The target is a YolD-like family protein from Bacillaceae: MNELCQQLSMWIEEKQPVRVKTNQGEEVVLPIKLYQEARKLFVYNRQMRLMNIPLDRIISVEPTRIIGSFDRRGEETMVHTR

The starting binder is an antibody Fv: VH: QVQLQESGPGLVKPSETLSLTCTVSGFSSDDDFYHWVRQAPGKGLEWLGVIAPDHLTFYNTPFTSRLTISVDTSKNQFSLKLSSVTAADTAVYYCARRDEETITHWGQGTLVTVSS VL: EIVLTQSPDFQSVTPKEKVTITCRASQSVDDNLHWYQQKPDQSPKLLIKHASTLLSGIPSRFSGSGSGTDFTLTINSLEAEDAATYYCQQNFETPYTFGQGTKLEIK

The predicted pose of the binder on its target:
């Protein structure tokens, strides 16, 4: 868990989109804020909603490349995956 | 010690824009999530929206076309603009800050009356 | 949008009695349900976070329970100072929402 939190903190700082696996499936998100005491990760999802993911539900997290859906200025950009 | 203070006109004419500022003390205005919440007289709390540390905003559905939340980090302030107001927008407006994972710090609130 | 429905809307209560307030969410919010107390002419005050975690300085007569869609705030022995309006609030996903409120009065 400390290793996951260290990785998530780094990806938040880098503004790095991640693929999060839980027991309910996978989702590509932009991690925004980690609350370690509450054990929750606040993220933007692909629909640009602010939501949270309990750390206890996370099976794995890995970085990914997604452009457009996470534009901070609110501009919509259609990007083909590589 | 966190202090949040709302300021702005207490009276706004119908169809005009309601504009409020929240001044933040003891924290940076972009260190966490900051919210606007309102309460019409005798009614419940209504969440209006939030500004994230990266300045992206999220609004309650009825307000998406009329509401703008912004931040001025050089003044340690964030603001609310609500356009095309009617009497239904008369309320006490609160600014608030999240601590940990939920809202724990509230301003004192400011009454804004929409009247001719 | 996640709708929170509280019950009851209003209750007149004798001191020292147990009070139970419920909050039902229209979809699961996990434990992302928080309880606020608001007295007349005051800002809301957070009582309970994460459904059941009592904030420091809040009297132990307050407790919360539940997860998913059904949540309960309990006051085990009501004091006169507990006369207030109580709100549940979810921050599982935007738009965040409050329940409609439950007003408690002392008989």
């Amino acid at each position: 868990m400390n290793e996951l939190c260290q990785q998530l903190s780094m990806w938040i700082e880098e503004k790095q989109p991640v693929r999060v696996k839980t027991n309910q499936g996978e989702e590509v998100v932009l991690p925004i804020k980690l609350y370690q005491e509450a054990r929750k990760l606040f993220v933007y999802n692909r629909q640009m909603r602010l939501m949270n993911i309990p750390l206890d539900r996370i099976i794995s997290v890995e970085p990914t490349r997604i452009i457009g859906s996470f534009d901070r200025r609110g501009e919509e950009t259609m990007v083909h995956t590589r | 010690q966190v202090q949040l203070q709302e300021s702005g006109p207490g009276l706004v004419k119908p169809s005009e824009t309601l504009s409020l500022t929240c001044t933040v003390s003891g924290f940076s205005s972009d260190d966490d999530f900051y919210h606007w919440v309102r309460q019409a007289p005798g009614k419940g709390l209504e969440w209006l929206g939030v500004i994230a540390p990266d300045h992206l905003t999220f609004y309650n559905t009825p307000f998406t076309s009329r509401l703008t939340i912004s931040v001025d980090t050089s003044k340690n302030q964030f603001s609310l603009k609500l356009s095309s107001v009617t009497a239904a927008d008369t309320a006490v407006y609160y600014c608030a800050r999240r601590d940990e994972e939920t809202i724990t710090h509230w301003g004192q609130g400011t009454l804004v009356t929409v009247s001719s | 949008e996640i709708v929170l429905t509280q019950s009851p809307d209003f209750q007149s209560v004798t001191p020292k009695e147990k009070v139970t307030i419920t909050c039902r969410a229209s979809q699961s919010v996990d434990d992302n349900l928080h309880w606020y107390q608001q007295k007349p002419d005051q800002s809301p005050k957070l009582l309970i976070k994460h459904a059941s975690t009592l904030l420091s300085g809040i009297p132990s007569r307050f407790s919360g329970s539940g997860s998913g869609t059904d949540f309960t705030l309990t006051i085990n022995s009501l004091e006169a100072e507990d006369a207030a309006t109580y709100y549940c609030q979810q921050n599982f996903e935007t738009p965040y929402t409050f329940g409609q409120g439950t007003k408690l009065e002392i008989k």

The site lies mainly on target strands, where Tyr35, Phe42, Tyr44, Leu50 and Met51 offer packing surfaces among the positive charges of Lys33, Lys40 and Arg49. A helix contributes Arg57. Binder residues are marked heavy or light and numbered sequentially along each chain; unmarked residues are the target's. Every structure here, and every gain, loss or tie, is computed rather than measured.

Problem: Heavy Asp32 hydrogen-bonds to Tyr35, and light Glu93 rests against Met51. What do heavy D32Y and light E93Y do together?

Solution: Predicted affinity falls sharply, so the starting design remains the current lead. No reliable pose emerges. The rings may be too bulky, but neither can be blamed individually.

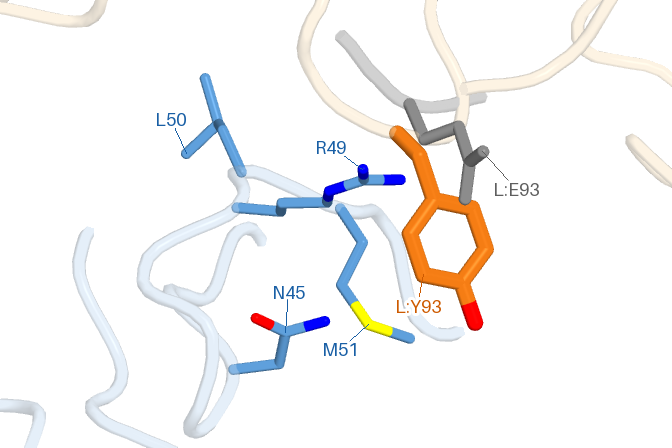
Light E93Y near Arg49 and Met51, with the old side chain gray, the new one orange and target residues blue. Here and below, any dashes link polar atoms that lie close in one sampled model; a bond that most other predictions lack is treated as absent in the text.

Problem: Heavy His55 has no stable contact, heavy Glu101 touches Ala38 and Phe42, and light Phe92 pairs backbones with Asn52. How does a mutant with heavy H55G, heavy E101S and light F92Y fare?

Solution: It outperforms in silico and becomes the current lead. Heavy Ser101 fits against Tyr35, Lys40 and Phe42, light Tyr92 adds Met51 packing to its backbone bond, and heavy Gly55 stays unengaged. The compact serine may suit its niche, though credit cannot be divided.

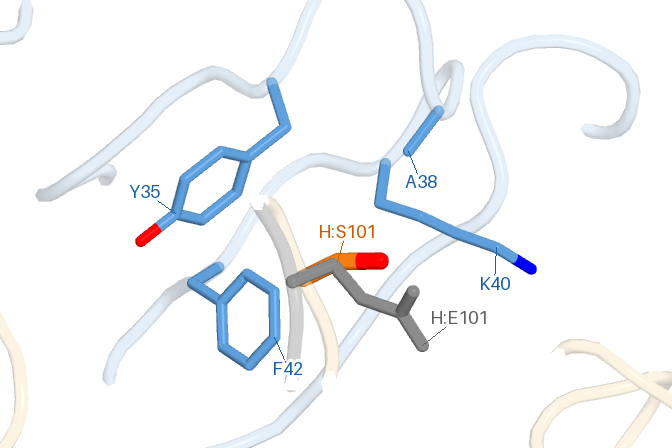
Heavy E101S with Tyr35, Ala38, Lys40 and Phe42.

Problem: Heavy Leu56 lies against Tyr44 and His80. What follows from heavy L56V?

Solution: The predicted effect is strongly negative, and the binder's placement becomes uncertain. Valine, shorter and branched nearer the backbone, probably cannot reproduce leucine's fit against these rings.

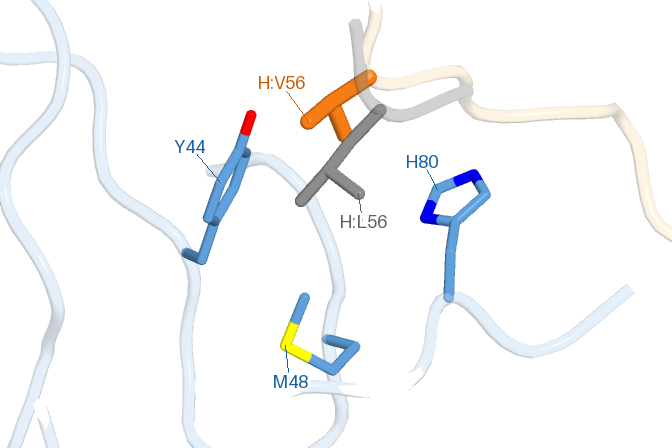
Heavy L56V overlaid on the earlier pose, near Tyr44 and His80.

Problem: Heavy Asp31 forms a salt bridge with Lys33, and light His50 touches Lys40. What if heavy D31E and light H50A accompany heavy L56V?

Solution: The mutant badly underperforms the current lead in silico. In a shifted pose, heavy Val56 meets Tyr44 and Arg72, heavy Glu31 only grazes Lys33, and light Ala50 disengages. Valine was harmful alone, so the others' share is unclear.

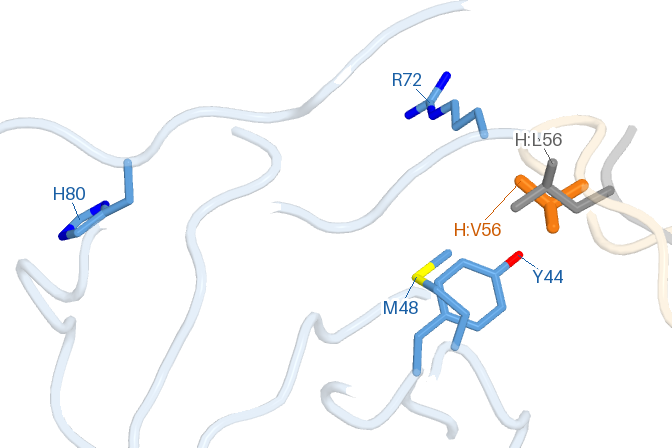
Heavy L56V with Tyr44, Arg72 and His80.

Problem: Heavy Phe58 sits among Tyr44, Arg49, Leu50 and His80. How does heavy F58M compare?

Solution: Predicted affinity drops steeply, with no dependable pose. A flexible methionine is presumably a poor substitute for a flat ring that meets several neighbors at once.

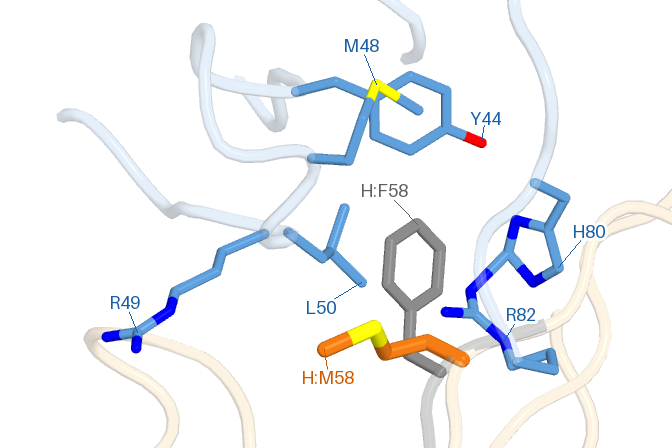
Heavy F58M overlaid on the earlier pose, near Tyr44, Arg49 and Leu50.

Problem: Light Asp30 pairs with Arg57, while light Tyr92 and light Thr94 bond to the backbone of Asn52 and Leu50, respectively. What comes of light D30A, Y92N and T94D?

Solution: The predicted effect is large and negative, leaving the complex poorly defined. Backbone bonds can survive substitution, but these may need the accompanying side-chain packing on Met51 and Leu50.

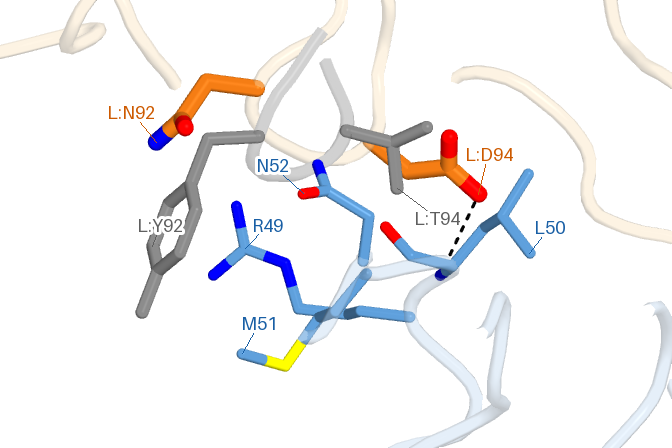
Light T94D and Y92N with Leu50, Met51 and Asn52.

Problem: Heavy Leu56 contacts Tyr44 and His80; heavy Ser101 contacts Tyr35, Lys40 and Phe42. Where do heavy L56H and S101T rank?

Solution: Far below the current lead in silico. The binder shifts, with heavy His56 against Tyr44, Met48 and Arg72, and heavy Thr101 losing Lys40. Histidine's polarity or threonine's extra methyl could disturb the fit.

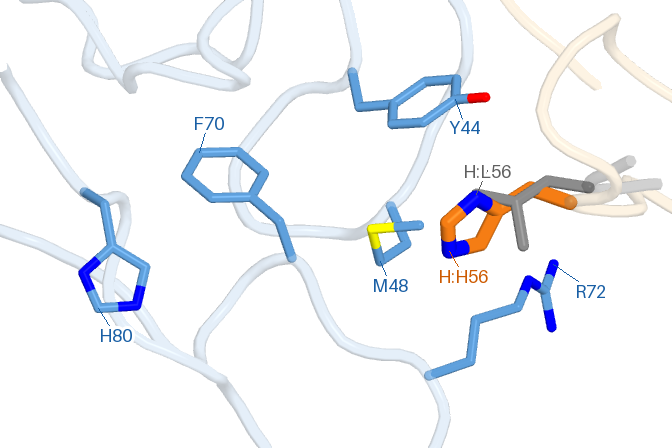
Heavy L56H with Tyr44, Met48 and Arg72.

Problem: Light Asp30 touches Pro54 and forms a salt bridge with Arg57. What does light D30R do?

Solution: Predicted affinity falls greatly, and no convincing pose is found. A long, positive side chain facing Arg57 likely brings repulsion and crowding.

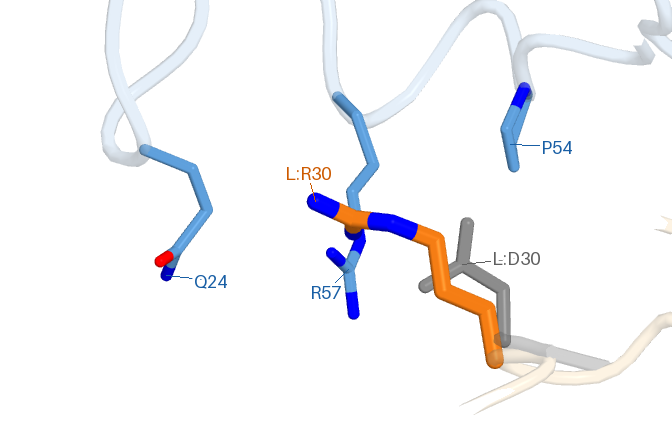
Light D30R overlaid on the earlier pose, near Pro54 and Arg57.

Problem: Heavy Ser101 adjoins Tyr35, Lys40 and Phe42, and light Tyr92 leans on Met51. What happens with heavy S101L and light Y92W?

Solution: The mutant underperforms severely in silico and cannot be placed reliably. Both substitutions add bulk, suggesting that at least one position lacks spare room.

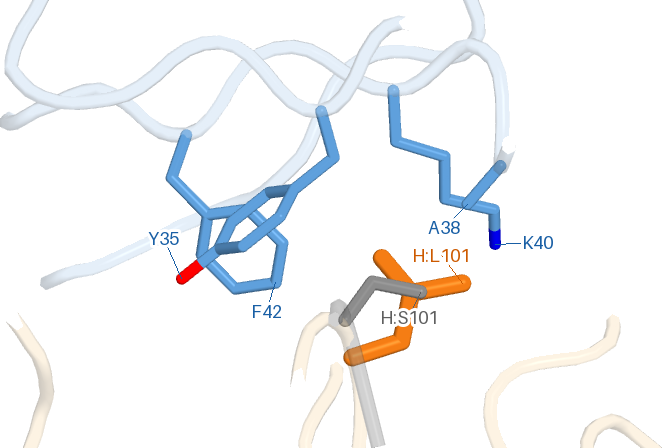
Heavy S101L with Tyr35, Lys40 and Phe42.

Problem: Heavy Phe33 contacts Ile32, Lys33, Tyr35, Phe42 and Leu50, while heavy Ala52 skims Ile32 and Tyr44. What about heavy F33Y with A52L?

Solution: Predicted affinity rises, and both substitutions enter the current lead. Heavy Tyr33 keeps Lys33 and Phe42, heavy Leu52 reaches Leu50, and heavy Asp30 and Asp31 gain hydrogen bonds to target Lys33 and Tyr35. Better seating of that loop may outweigh the contacts lost.

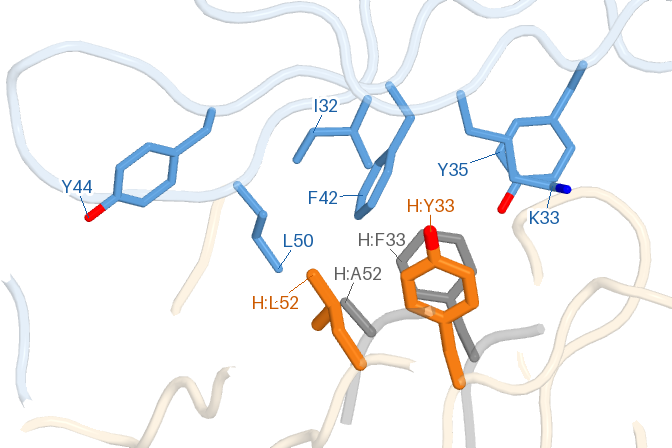
Heavy F33Y and A52L with Lys33, Phe42 and Leu50.

Problem: Heavy Tyr33 meets Lys33 and Phe42, and light Asp30 still pairs with Arg57. How do heavy Y33W and light D30S perform?

Solution: The predicted effect is negative. Heavy Trp33 trades Lys33 for Leu50, the loop's newly gained hydrogen bonds vanish, and light Ser30 merely brushes Pro54 and Arg57. Either substitution could be responsible.

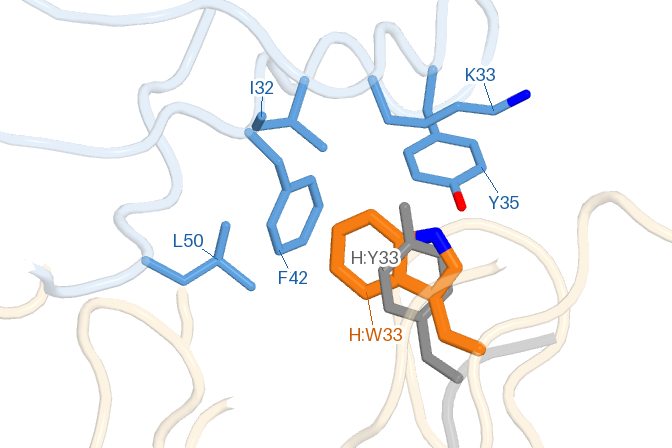
Heavy Y33W with Lys33, Phe42 and Leu50.

Problem: Heavy Asp30 pairs with Lys33 and light Asp30 with Arg57, while light His50 touches Ala38 and Lys40. What results from D30S in both chains plus light H50F?

Solution: Predicted affinity falls a long way. Neither serine holds a firm contact, and light Phe50 retains only Ala38. Weakening the grip on several basic residues together is a plausible cause.

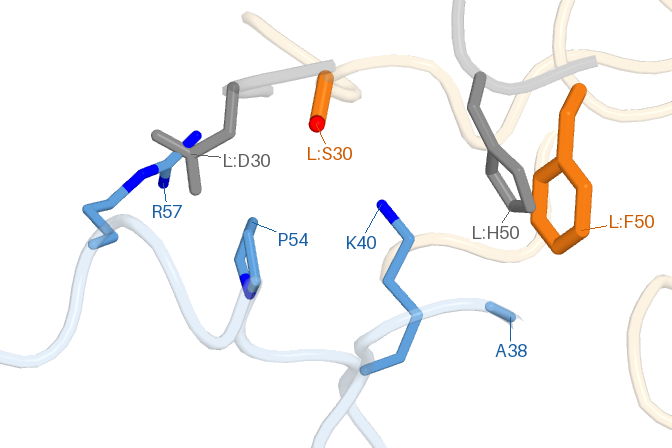
Light H50F and D30S with Ala38, Lys40, Pro54 and Arg57.

Problem: Heavy Arg98 hydrogen-bonds to Tyr35 and lies against it and Phe42. What is the effect of heavy R98Q?

Solution: The predicted effect is positive, making this mutant the current lead. Heavy Gln98 keeps the hydrogen bond without the packing, and heavy Asp32 replaces heavy Asp31 on Tyr35. Removing a positive charge near this basic surface may explain the gain.

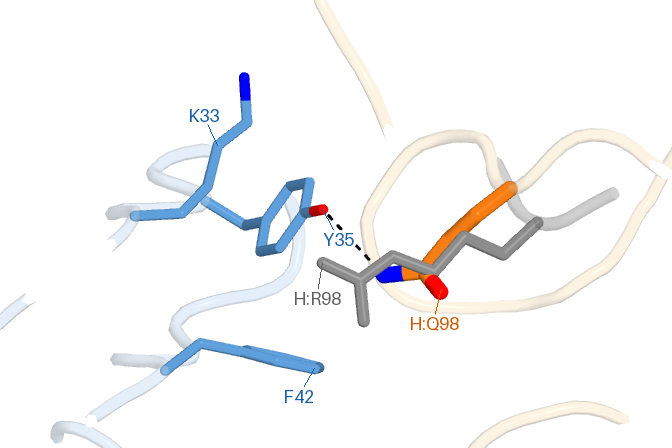
Heavy R98Q with Lys33, Tyr35 and Phe42.

Problem: Heavy Leu52 now only grazes Ile32 and Leu50; light Asp30 touches Pro54 and pairs with Arg57. How do heavy L52A and light D30T fare?

Solution: They outperform in silico and join the current lead. Heavy Ala52 has no lasting contact. Light Thr30 lacks the salt bridge but packs against Pro54 and Arg57, and light Ser67 gains a hydrogen bond to Arg57. Threonine's methyl may preserve packing that serine misses, although its contribution is not isolated.

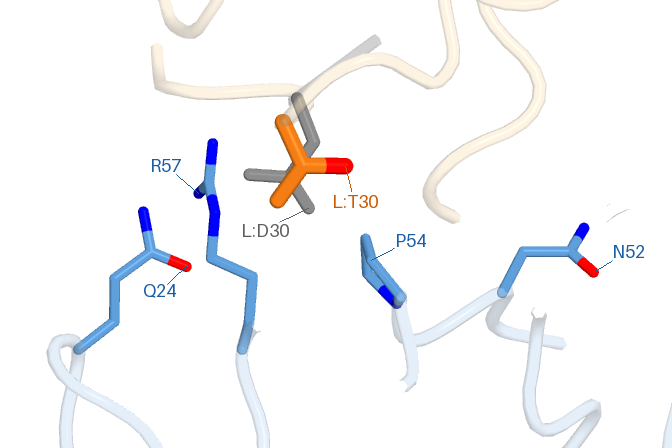
Light D30T with Pro54 and Arg57.

Problem: Heavy Ser101 touches Tyr35, light Lys49 pairs with Glu37, and light Tyr96 skims Phe42, Leu50 and Asn52. What do heavy S101G, light K49R and light Y96F yield?

Solution: Predicted affinity is essentially unchanged, and the current lead stays. Heavy Gly101 and light Phe96 make only faint contact, and light Arg49 loses the salt bridge. The contacts do not explain this tolerance.

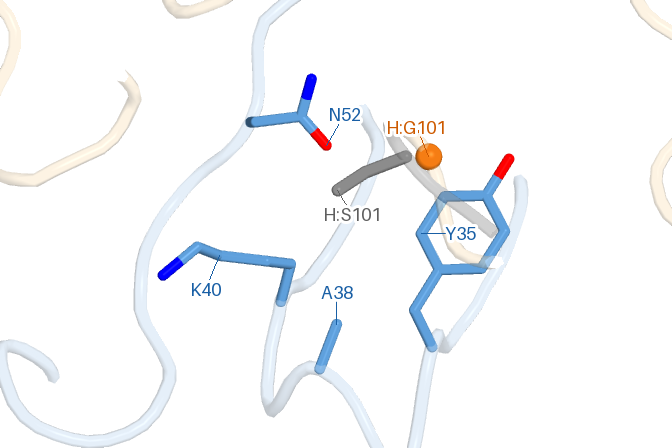
Heavy S101G with Tyr35, Ala38 and Lys40.

Problem: Heavy Glu100 touches Tyr35 and bonds to the backbone of Glu37 and Ala38, close to Glu37's like charge. Light Lys49 pairs with Glu37. What follows from heavy E100Y and light K49N?

Solution: The predicted effect is strongly negative, with no trustworthy pose. Since the previous mutant tolerates losing the salt bridge, suspicion leans toward tyrosine's bulk or the loss of glutamate's hydrogen bonds.

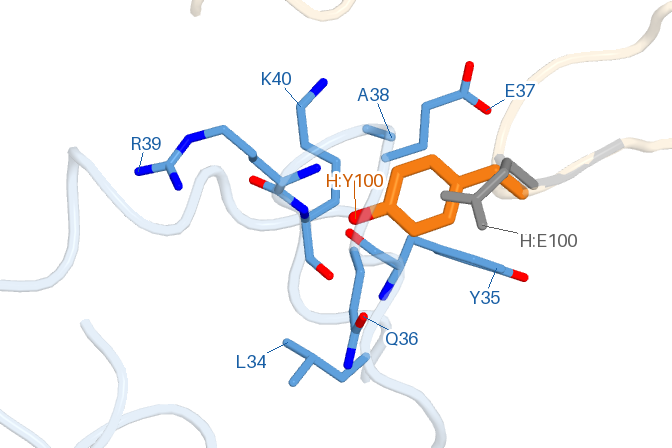
Heavy E100Y overlaid on the earlier pose, near Tyr35, Glu37 and Ala38.

The best design carries heavy F33Y, H55G, R98Q and E101S with light D30T and F92Y. Its interface is confidently modelled, and it far outperforms the start in silico: VH: QVQLQESGPGLVKPSETLSLTCTVSGFSSDDDYYHWVRQAPGKGLEWLGVIAPDGLTFYNTPFTSRLTISVDTSKNQFSLKLSSVTAADTAVYYCARQDESTITHWGQGTLVTVSS VL: EIVLTQSPDFQSVTPKEKVTITCRASQSVTDNLHWYQQKPDQSPKLLIKHASTLLSGIPSRFSGSGSGTDFTLTINSLEAEDAATYYCQQNYETPYTFGQGTKLEIK

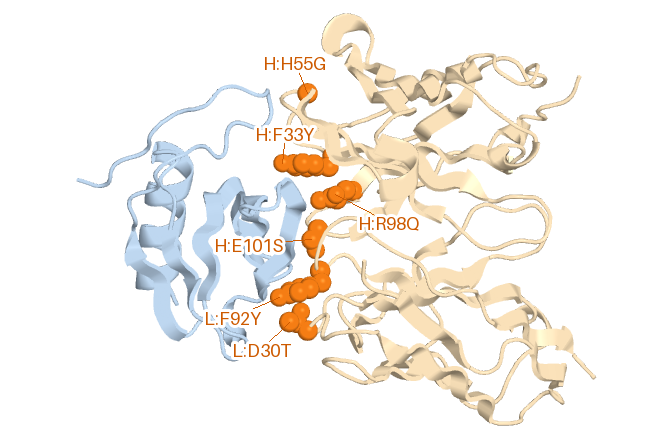
The final complex, with the target pale blue, the binder pale orange and side chains that differ from the start as orange spheres.

Against this target, the predictions favor leucine at heavy 56 and phenylalanine at heavy 58 near Tyr44, where even conservative single substitutions are costly. Around Tyr35 and Phe42 they favor neutral glutamine at heavy 98 and, on evidence from combined substitutions, tyrosine at heavy 33 and a small residue at heavy 101. They also support keeping light Tyr92 and Thr94 along the target strand from Leu50 to Asn52, heavy Glu100 at the Glu37 loop, and aspartates facing Lys33 and Lys40. Light 30 appears to need contact with Pro54 and Arg57, which threonine or aspartate supplies. They disfavor arginine there and, less certainly, added bulk at heavy 101 or tryptophan at heavy 33 or light 92.